Mutations in a nanobody designed against a CHC2 zinc finger domain-containing protein

Target, the CHC2 zinc finger domain-containing protein of Anaerotruncus massiliensis (possibly a single domain): MNQNDRLLDELRGYLPEYMAQKRMVVGRGKKLIRCINPQHSDSTPSMSYYPKTKKLHCFGCGATYDLFDVIRMDYPDCDSFPRQVKKACELFGVPFPEDFGRDPAASPAPRAGARAAAPA

Starting binder, a 119-residue nanobody: QVQLQESGGGLVQAGGSLRLSCAASGSIRRILVMGWYRQAPGKLRELVAAISQFGGIEYADSVKGRFTISRDNAKNTVYLQMNSLKAEDTAVYYCNAIVGRRGELDEYWGQGTQVTVSS

Structure prediction before any mutation:
């Protein structure tokens, strides 16, 4: 698993903390929450968090959301995956890699002084 | 283990003001949300105000414009400034905190402080 895969896996584990900021407590032994799908008028709580997949799932409409999906819903300016990841890093105090999205195995980095900070 | 200690409750005339404080202490890992709930006799506990580590603030409609929640992160303390108090604000006010990381969250409640608004 490369560094970016480990970062994404770590960030996705913050979904319960993110939901708690919205006063929606999810996780082991917690009540269901109301579905956050705007297309689902949920008067009976039907959504739960699954630690194995690190996603919310609604039993009523079948929708699933990971951390980045919920960030996109709450932060419309985060309309791309890298922006959603960067927002998550900012919220949870995790360093955002400057080379995010690059394939480190396929990208020959220049020797000595190689940095992602050399734009153009 | 987190302990929440409320203070600032009491008796006040309608139109008056009170400021509630709630200090969190103990084995504090990360406070995600702090807030205030209230419960009048025979009624369900209801949200009054909450503030998150992201800076988001929520108020119950019945207190908007009259109450202000704030926090002092250095002291792990949340405040509720209650202005223009009404008889219907009479209740026990409870401090609440959600703390933890990842899927290991815990919720704590204070013992409550009585607020009584006399007409």
């Amino acid at each position: 698993m490369n560094q970016n895969d480990r970062l994404l896996d770590e960030l996705r584990g913050y979904l319960p903390e993110y939901m708690a900021q919205k006063r929606m407590v999810v996780g082991r032994g917690k009540k269901l929450i109301r579905c956050i799908n705007p297309q689902h008028s949920d008067s009976t709580p039907s959504m739960s968090y699954y630690p194995k997949t690190k996603k919310l799932h609604c039993f009523g409409c079948g929708a699933t959301y990971d951390l980045f999906d919920v960030i996109r819903m709450d932060y419309p300016d985060c309309d791309s995956f890298p922006r959603q990841v960067k927002k998550a890093c900012e919220l949870f105090g995790v360093p955002f890699p400057e080379d995010f999205g690059r394939d480190p195995a396929a990208s020959p980095a220049p020797r000595a002084g190689a940095r992602a900070a050399a734009p153009a | 283990q987190v302990q929440l200690q409320e203070s600032g409750g009491g008796l006040v005339q309608a139109g008056g003001s009170l400021r509630l404080s709630c200090a969190a202490s103990g084995s504090i890992r990360r406070i995600l949300v702090m807030g205030w709930y209230r419960q009048a006799p025979g009624k369900l506990r209801e949200l009054v105000a909450a503030i998150s580590q992201f800076g988001g603030i929520e108020y119950a409609d019945s207190v908007k414009g009259r109450f202000t929640i704030s926090r002092d992160n250095a002291k792990n303390t949340v405040y509720l400034q209650m202005n223009s108090l009404k008889a219907e604000d009479t209740a026990v006010y409870y401090c609440n905190a959600i703390v933890g990381r990842r899927g290991e969250l815990d919720e704590y409640w204070g013992q409550g402080t009585q607020v009584t608004v006399s007409s």

The site on the target comprised helical residues between Glu10 and Lys22, loop residues between Arg23 and Lys30, and nearby Tyr75, Leu91 and Phe92. Nothing here was measured; all structures and effects were predicted. Residues were numbered sequentially along each chain, not by an antibody scheme. Each variant was made from, and compared with, the current lead, initially the starting binder.

Ser52Asp + Gln53Tyr + Arg102Glu altered binder residues in CDR2 and CDR3. Ser52 and Gln53 had contacted target Gln21, while Arg102 lay against target Glu10 and Tyr14 and made a backbone hydrogen bond to Glu17. The mutations left a much weaker predicted binder, with no reliable pose. Reversing a positive charge beside target glutamates may have caused repulsion.

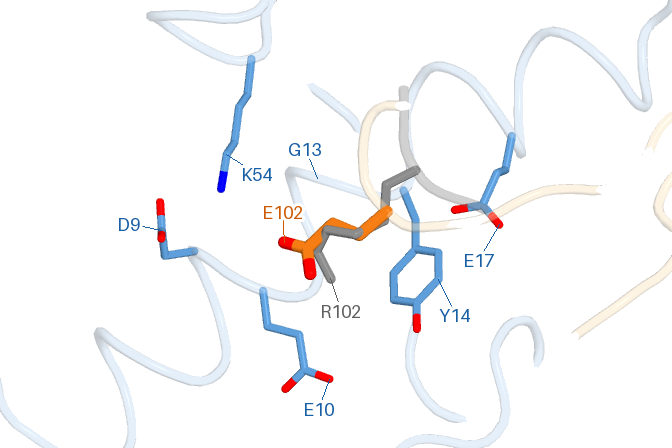
Arg102Glu near target Glu10, Tyr14 and Glu17, with the old side chain gray, the new one orange and target residues blue. Each close-up shows one of several predicted models, with close polar atoms joined by dashes; only those that persist from model to model count as bonds in the text.

Leu32Ala + Ile57Thr + Glu58Asp shortened Leu32 in CDR1, which rested on target Glu17, and Glu58 in CDR2, which formed a salt bridge with target Arg23; Ile57 had no steady contact. The complex was predicted to be less stable. Its geometry was uncertain, leaving the cause unresolved.

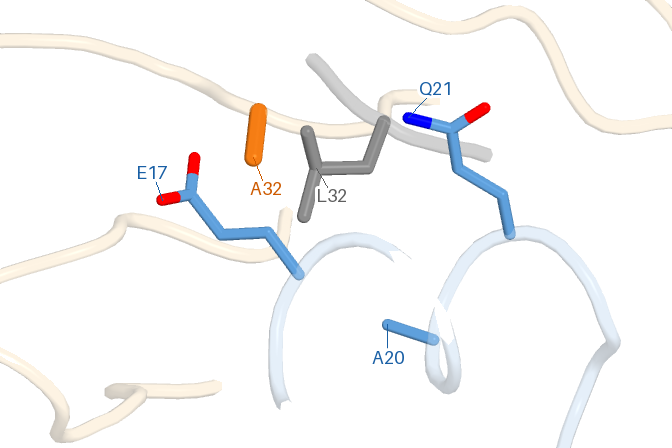
Leu32Ala with target Glu17, Ala20 and Gln21.

Ser52Tyr + Glu58Asp changed the CDR2 residues touching target Gln21 and Arg23, respectively. This variant was expected to bind far less strongly than the current lead. No dependable pose emerged to separate the effect of the added ring from that of the shortened acid.

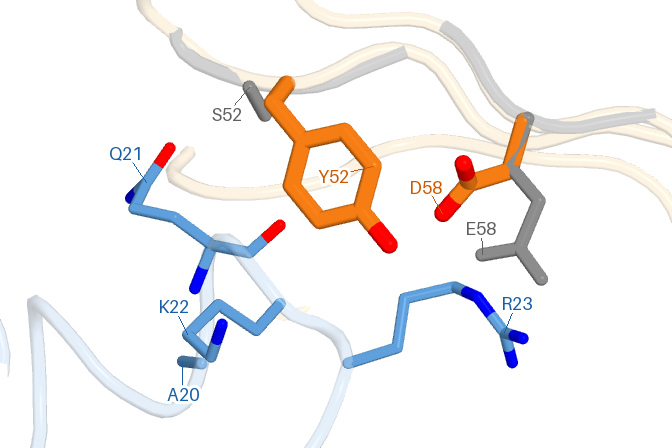
Ser52Tyr + Glu58Asp, laid onto the earlier design's pose, with target Ala20, Gln21, Lys22 and Arg23.

Val33Tyr + Phe54Ile + Glu58Thr replaced Val33, which grazed target Ala20, Gln21 and Arg23; Phe54, which sat against target Tyr18, Gln21, Leu91 and Phe92; and the salt-bridging Glu58. The combination was predicted to be strongly affinity-reducing. The binder could not be placed with confidence, but losing the charge opposite target Arg23 plausibly contributed.

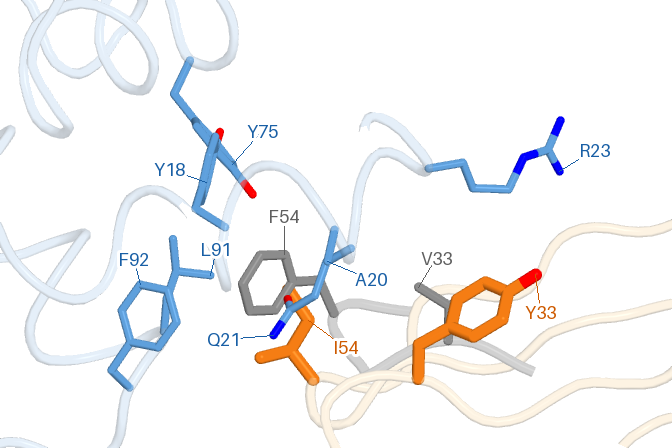
Phe54Ile and Val33Tyr with target Tyr18, Gln21, Arg23, Leu91 and Phe92.

Leu32Phe + Gly100Asn + Arg101Lys involved Leu32, resting on target Glu17, Gly100, which brushed the same residue, and Arg101, hydrogen-bonded to target Tyr14. The variant was modelled as a far worse binder than the current lead and had no settled pose. Added bulk at positions 32 and 100 may have crowded the target helix.

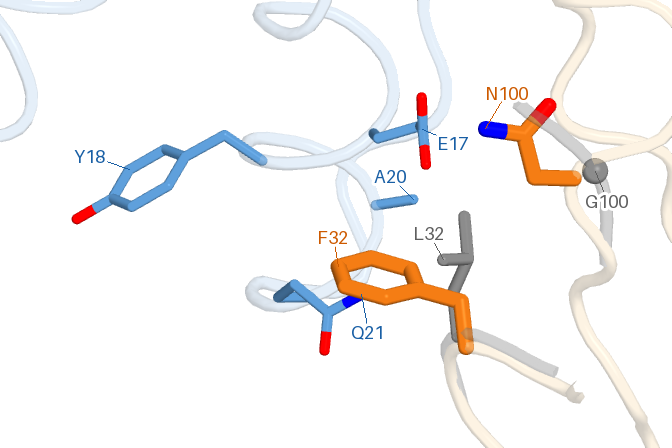
Leu32Phe and Gly100Asn, laid onto the earlier design's pose, with target Glu17, Tyr18, Ala20 and Gln21.

Ser52Tyr + Gln53Lys exchanged neighbors that met target Gln21, Ser52 by packing and Gln53 by a backbone hydrogen bond. The pair left the binder much weaker in the prediction. Without a trustworthy pose, the contacts offered no explanation.

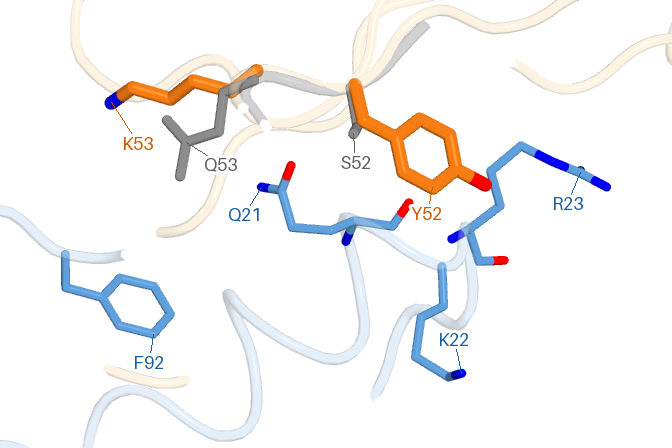
Ser52Tyr + Gln53Lys, laid onto the earlier design's pose, with target Gln21, Lys22, Arg23 and Phe92.

Gln53Lys + Phe54Leu added a positive charge beside target Gln21 and removed the ring lying against target Tyr18, Leu91 and Phe92. Following these mutations, the computed complex was far less stable. Its arrangement was again uncertain, and neither mutation could be singled out.

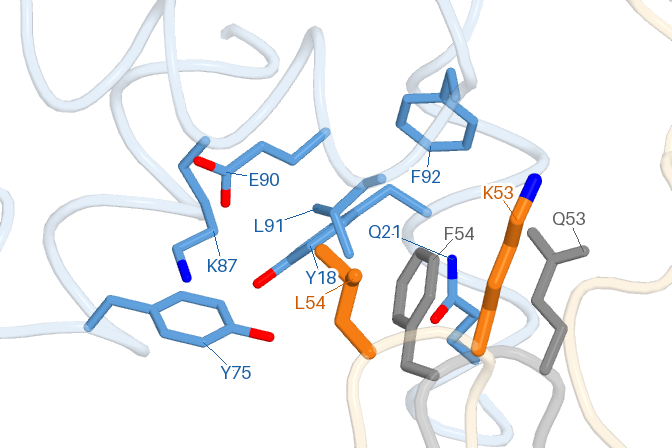
Phe54Leu and Gln53Lys with target Tyr18, Gln21, Leu91 and Phe92.

Arg30Ser + Glu58Tyr removed the charges of Arg30, a CDR1 residue in light contact with target Glu17 and Phe92, and Glu58, the partner of target Arg23. Predicted binding was much weaker than for the current lead, with no clear pose. Both residues had faced opposite charges, so lost electrostatic attraction was a plausible cause.

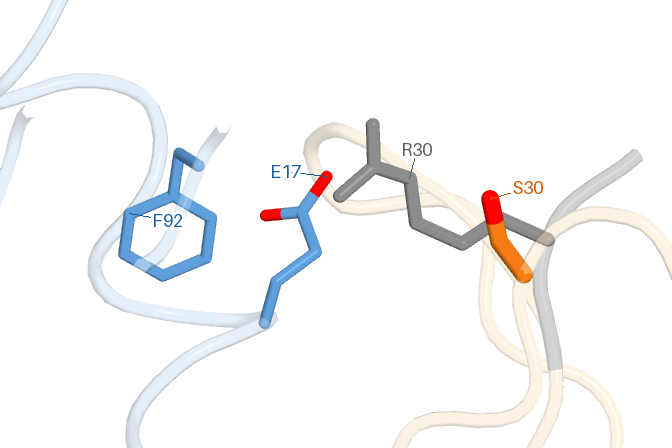
Arg30Ser with target Glu17 and Phe92.

Arg30Asn + Ser52Gln + Gln53His changed the arginine near target Glu17 and Phe92 together with the CDR2 pair on target Gln21. The set was computed to be strongly affinity-reducing. No reliable pose was obtained, although the loss of positive charge near target Glu17 may again have mattered.

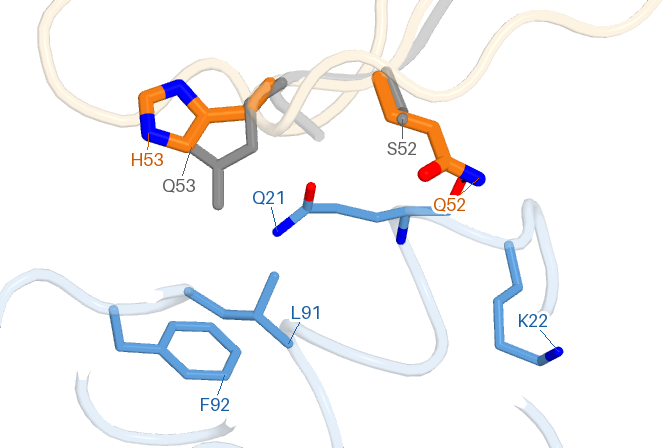
Ser52Gln and Gln53His with target Gln21, Lys22, Leu91 and Phe92.

Ile98Tyr + Gly100Leu enlarged CDR3 residues, Ile98 having rested on target Val25 and Gly100 having skimmed target Glu17. The variant was predicted to be a far worse binder, and its position was poorly defined. Glycine permits backbone shapes that leucine disfavors, so either strain or crowding could have been involved.

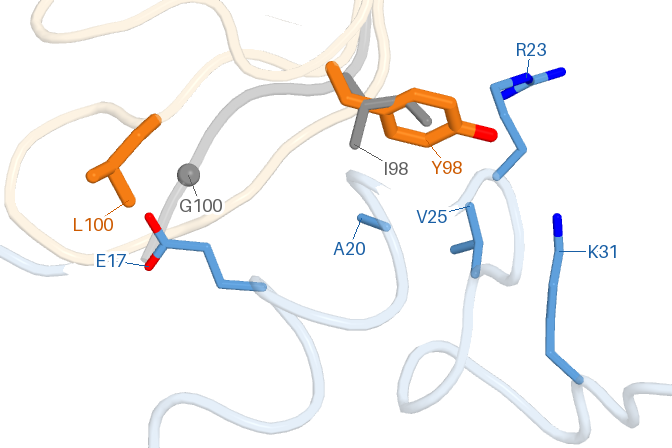
Ile98Tyr and Gly100Leu with target Glu17, Ala20, Arg23 and Val25.

Gln53Arg + Ile57Thr + Ile98Leu replaced Gln53, bonded to target Gln21, Ile57, which lacked a steady partner, and Ile98, on target Val25. The mutations left a much weaker modelled binder. No convincing pose was found, and the cause remained unclear.

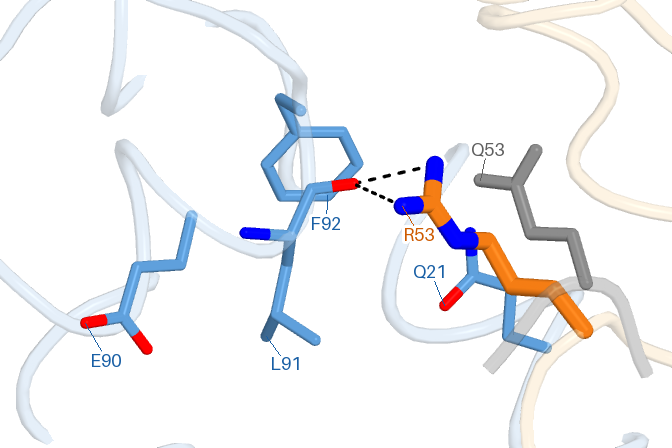
Gln53Arg with target Gln21, Glu90, Leu91 and Phe92.

Gln53Lys + Arg101Tyr changed the residues hydrogen-bonded to target Gln21 and Tyr14, respectively. The complex was predicted to be far more stable, and this variant became the current lead. Lys53 made no steady contact, whereas Tyr101 and binder Gly103 formed backbone hydrogen bonds to target Glu17. Binder Leu105 gained packing on target Ala20, while Ile98 left target Val25. CDR3 may have settled more closely against the helix. Lys53 had appeared in weaker variants, which pointed toward Tyr101, but neither mutation was tested alone.

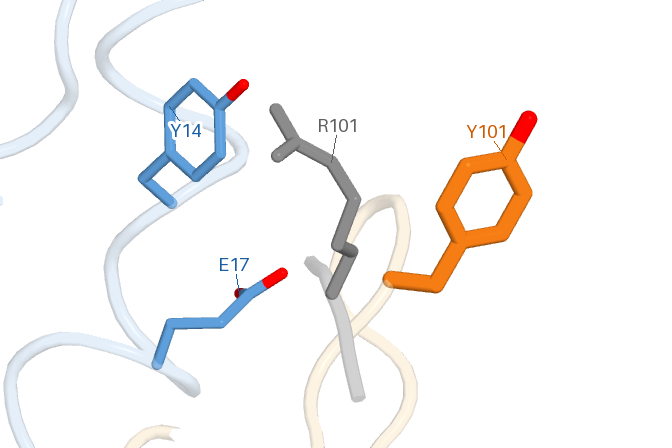
Arg101Tyr with target Tyr14 and Glu17.

Leu32Asn + Ser52Tyr + Phe54Leu was made on this new background, where Leu32 lay on target Glu17, Ser52 hydrogen-bonded to target Gln21, and Phe54 touched target Gln21, Leu91 and Phe92. The variant was expected to bind more strongly and became the current lead. Asn32 hydrogen-bonded to target Glu17 and Gln21, and Tyr52 lay against target Arg23. Leu54 contacted target Tyr18, Gln21 and Leu91, with a backbone-to-backbone hydrogen bond to Gln21. Binder Val33 lost its contact with target Gln21, but Arg30 now formed a salt bridge with target Glu17, packed against target Phe92 and bonded to its backbone. This polar network probably helped. Tyr52 and Leu54 had both occurred in much weaker variants, suggesting that their effects depended on the surrounding mutations.

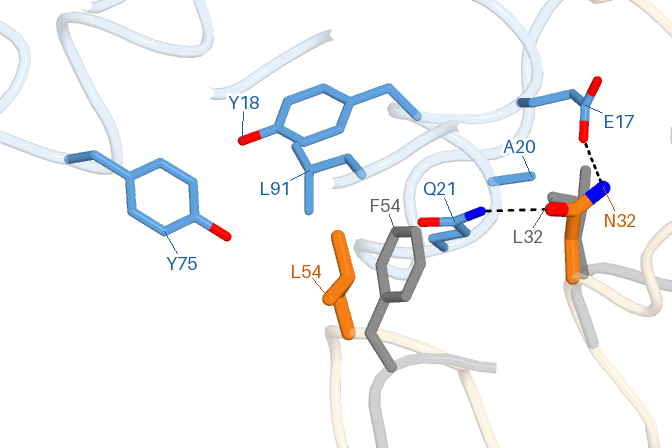
Phe54Leu and Leu32Asn, with the old binder laid onto the new pose, near target Glu17, Tyr18, Gln21 and Leu91.

Leu54His + Gly55Trp + Glu107Tyr altered Leu54 and Gly55, both bonded to the backbone of target Gln21, and Glu107 in CDR3, which formed a salt bridge with target Lys30. The combination was predicted to be strongly affinity-reducing and gave no dependable pose. Tryptophan may have distorted the CDR2 turn, while histidine was less hydrophobic than leucine and tyrosine could not supply the salt bridge.

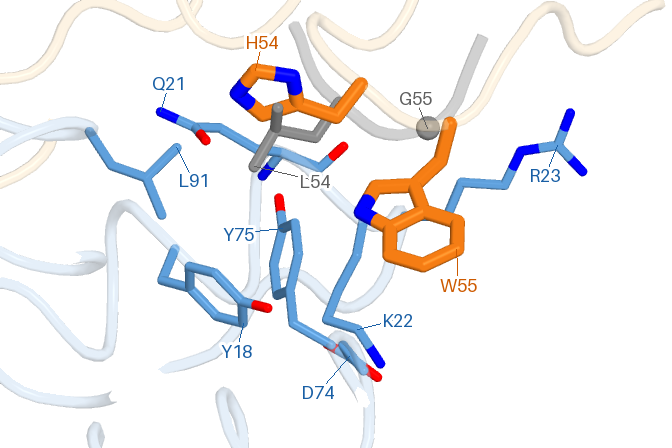
Gly55Trp and Leu54His with target Tyr18, Gln21, Lys22, Tyr75 and Leu91.

Lys53Arg + Ile57Leu made conservative changes to Lys53, which in the current lead rested on target Gln21, and Ile57, which grazed target Arg23. The variant was modelled as a far worse binder. Arg53 stayed on target Gln21 and added a hydrogen bond to the backbone of target Leu91, while Leu57 had no steady contact. However, binder Gly55 lost its backbone bond to target Gln21 and Val33 left target Ala20. A small displacement of CDR2 may have cost more than the new bond supplied.

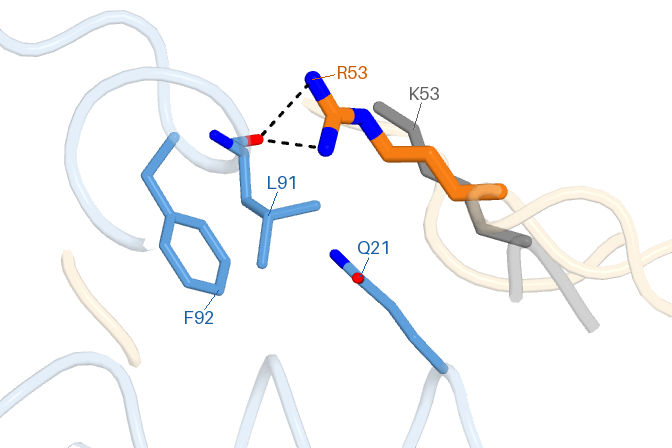
Lys53Arg with target Gln21, Leu91 and Phe92.

Arg30Leu + Asn32Asp replaced the CDR1 residues bonded to target Glu17, which also contacted target Phe92 and Gln21, respectively. The mutations left a much weaker predicted binder with no defined pose. Removing a positive charge and adding a negative one beside target Glu17 probably turned attraction into repulsion.

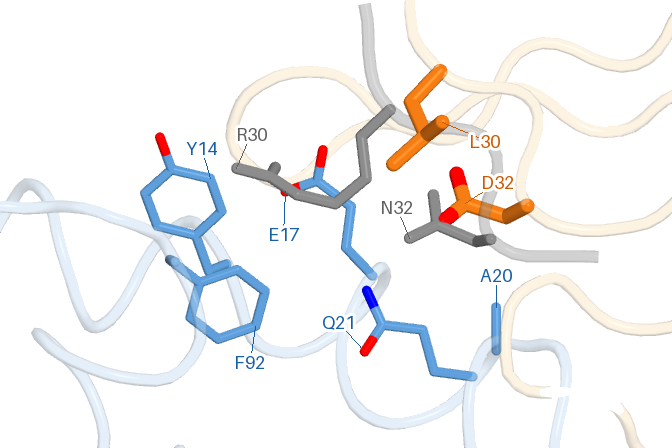
Asn32Asp and Arg30Leu with target Glu17, Gln21 and Phe92.

Asn32Ala + Glu58Asp + Asp106Thr changed Asn32, bonded to target Glu17 and Gln21, Glu58, paired with target Arg23, and Asp106, in marginal contact with target Arg28. The computed complex was about equally stable, and the current lead was retained. Ala32 nestled against target Ala20 and Gln21, Asp58 kept the salt bridge, and Thr106 had no steady contact. Binder Leu54 traded target Leu91 for Lys22, and Gly55 lost its bond to target Gln21. The hydrogen bonds of Asn32 thus appeared dispensable in this combination, perhaps offset by the new packing.

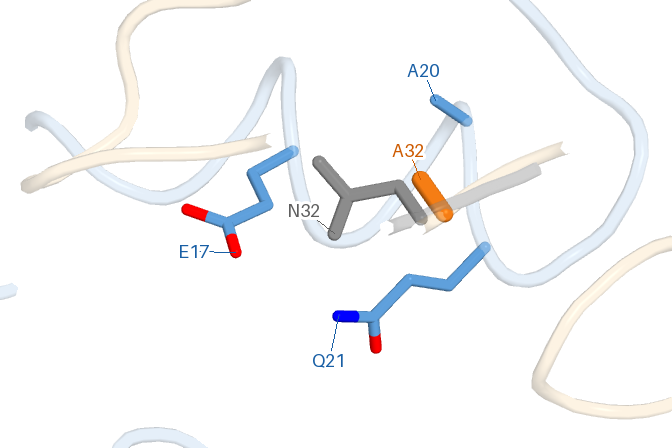
Asn32Ala with target Glu17, Ala20 and Gln21.

Tyr52Asp + Leu105Ala removed the ring on target Arg23 and shortened the CDR3 side chain covering target Pro16 and Glu17. The variant was predicted to bind far less strongly than the current lead, and the pose shifted. Asp52 found no steady partner, and Ala105 moved to target Val25. Binder Leu47 gained contact with target Arg23, and Ile98 with target Ala20 and Arg23, but Arg30 lost its hold on target Glu17 and Phe92. The larger side chains had probably helped to fix the binder's orientation.

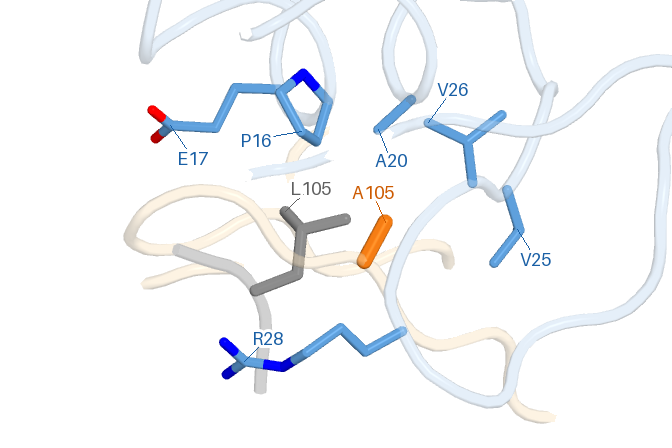
Leu105Ala with target Pro16, Glu17, Ala20 and Val25.

Asn32Leu + Lys53Ser + Glu58Asp changed Asn32, bonded to target Glu17 and Gln21, Lys53, resting on target Gln21, and Glu58, paired with target Arg23. The set was predicted to be strongly affinity-reducing. Leu32 kept the packing without the hydrogen bonds, Ser53 bonded to target Gln21, and Asp58 preserved the salt bridge. Binder Leu54 and Gly55 both lost their backbone bonds to target Gln21, and Val33 left target Ala20. Since Asp58 had been tolerated alongside Ala32 and Thr106, the changes at positions 32 and 53 were the likelier causes.

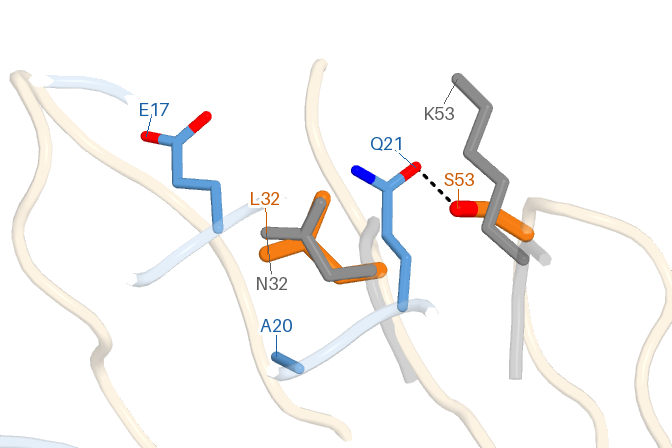
Asn32Leu and Lys53Ser with target Glu17, Ala20 and Gln21.

The best design overall carried Leu32Asn + Ser52Tyr + Gln53Lys + Phe54Leu + Arg101Tyr. It was predicted to bind far better than the starting binder, although its interface was modelled with only moderate confidence.

Final binder: QVQLQESGGGLVQAGGSLRLSCAASGSIRRINVMGWYRQAPGKLRELVAAIYKLGGIEYADSVKGRFTISRDNAKNTVYLQMNSLKAEDTAVYYCNAIVGYRGELDEYWGQGTQVTVSS

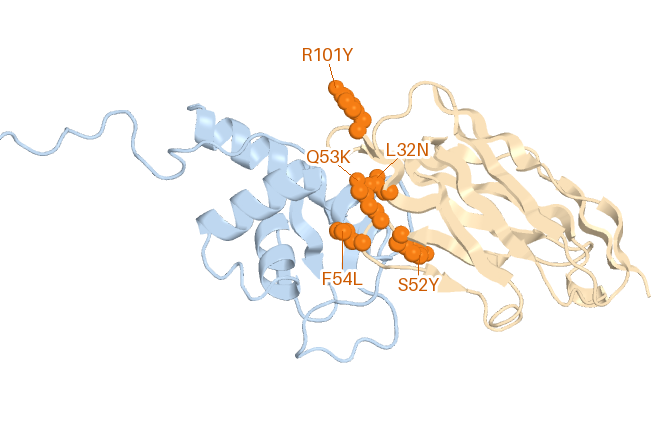
The whole final complex, with the target pale blue, the binder pale orange and side chains differing from the start as orange spheres.

Taken together, the predictions favored a binder organized around target Glu17, Gln21 and Arg23. Target Glu17 was best served by arginine at binder position 30, which also reached target Phe92, a small neutral residue at 32 (asparagine, or alanine in one combination), and backbone hydrogen bonds from Arg102 and Gly103. Tyr101 accompanied the large predicted gain, although it was not among the final design's steady contacts. Around target Gln21, the favored CDR2 had lysine at 53, leucine at 54 against target Tyr18 and Leu91, and glycine at 55, with backbone bonds from the last two. Target Arg23 was matched by tyrosine at 52 and an acid at 58. Hydrophobic binder residues Val33, Ile98 and Leu105 covered target Ala20, Val25 and Pro16, respectively, while binder Arg102 and Glu107 paired with target Glu10 and Lys30.

The predictions disfavored variants that placed acids at binder positions 32, 52 or 102, removed the charge at 30 or 58, enlarged Gly55 or Gly100, or shortened Leu105. Every variant combined mutations, so these preferences were inferences, and several substitutions fared differently in different combinations.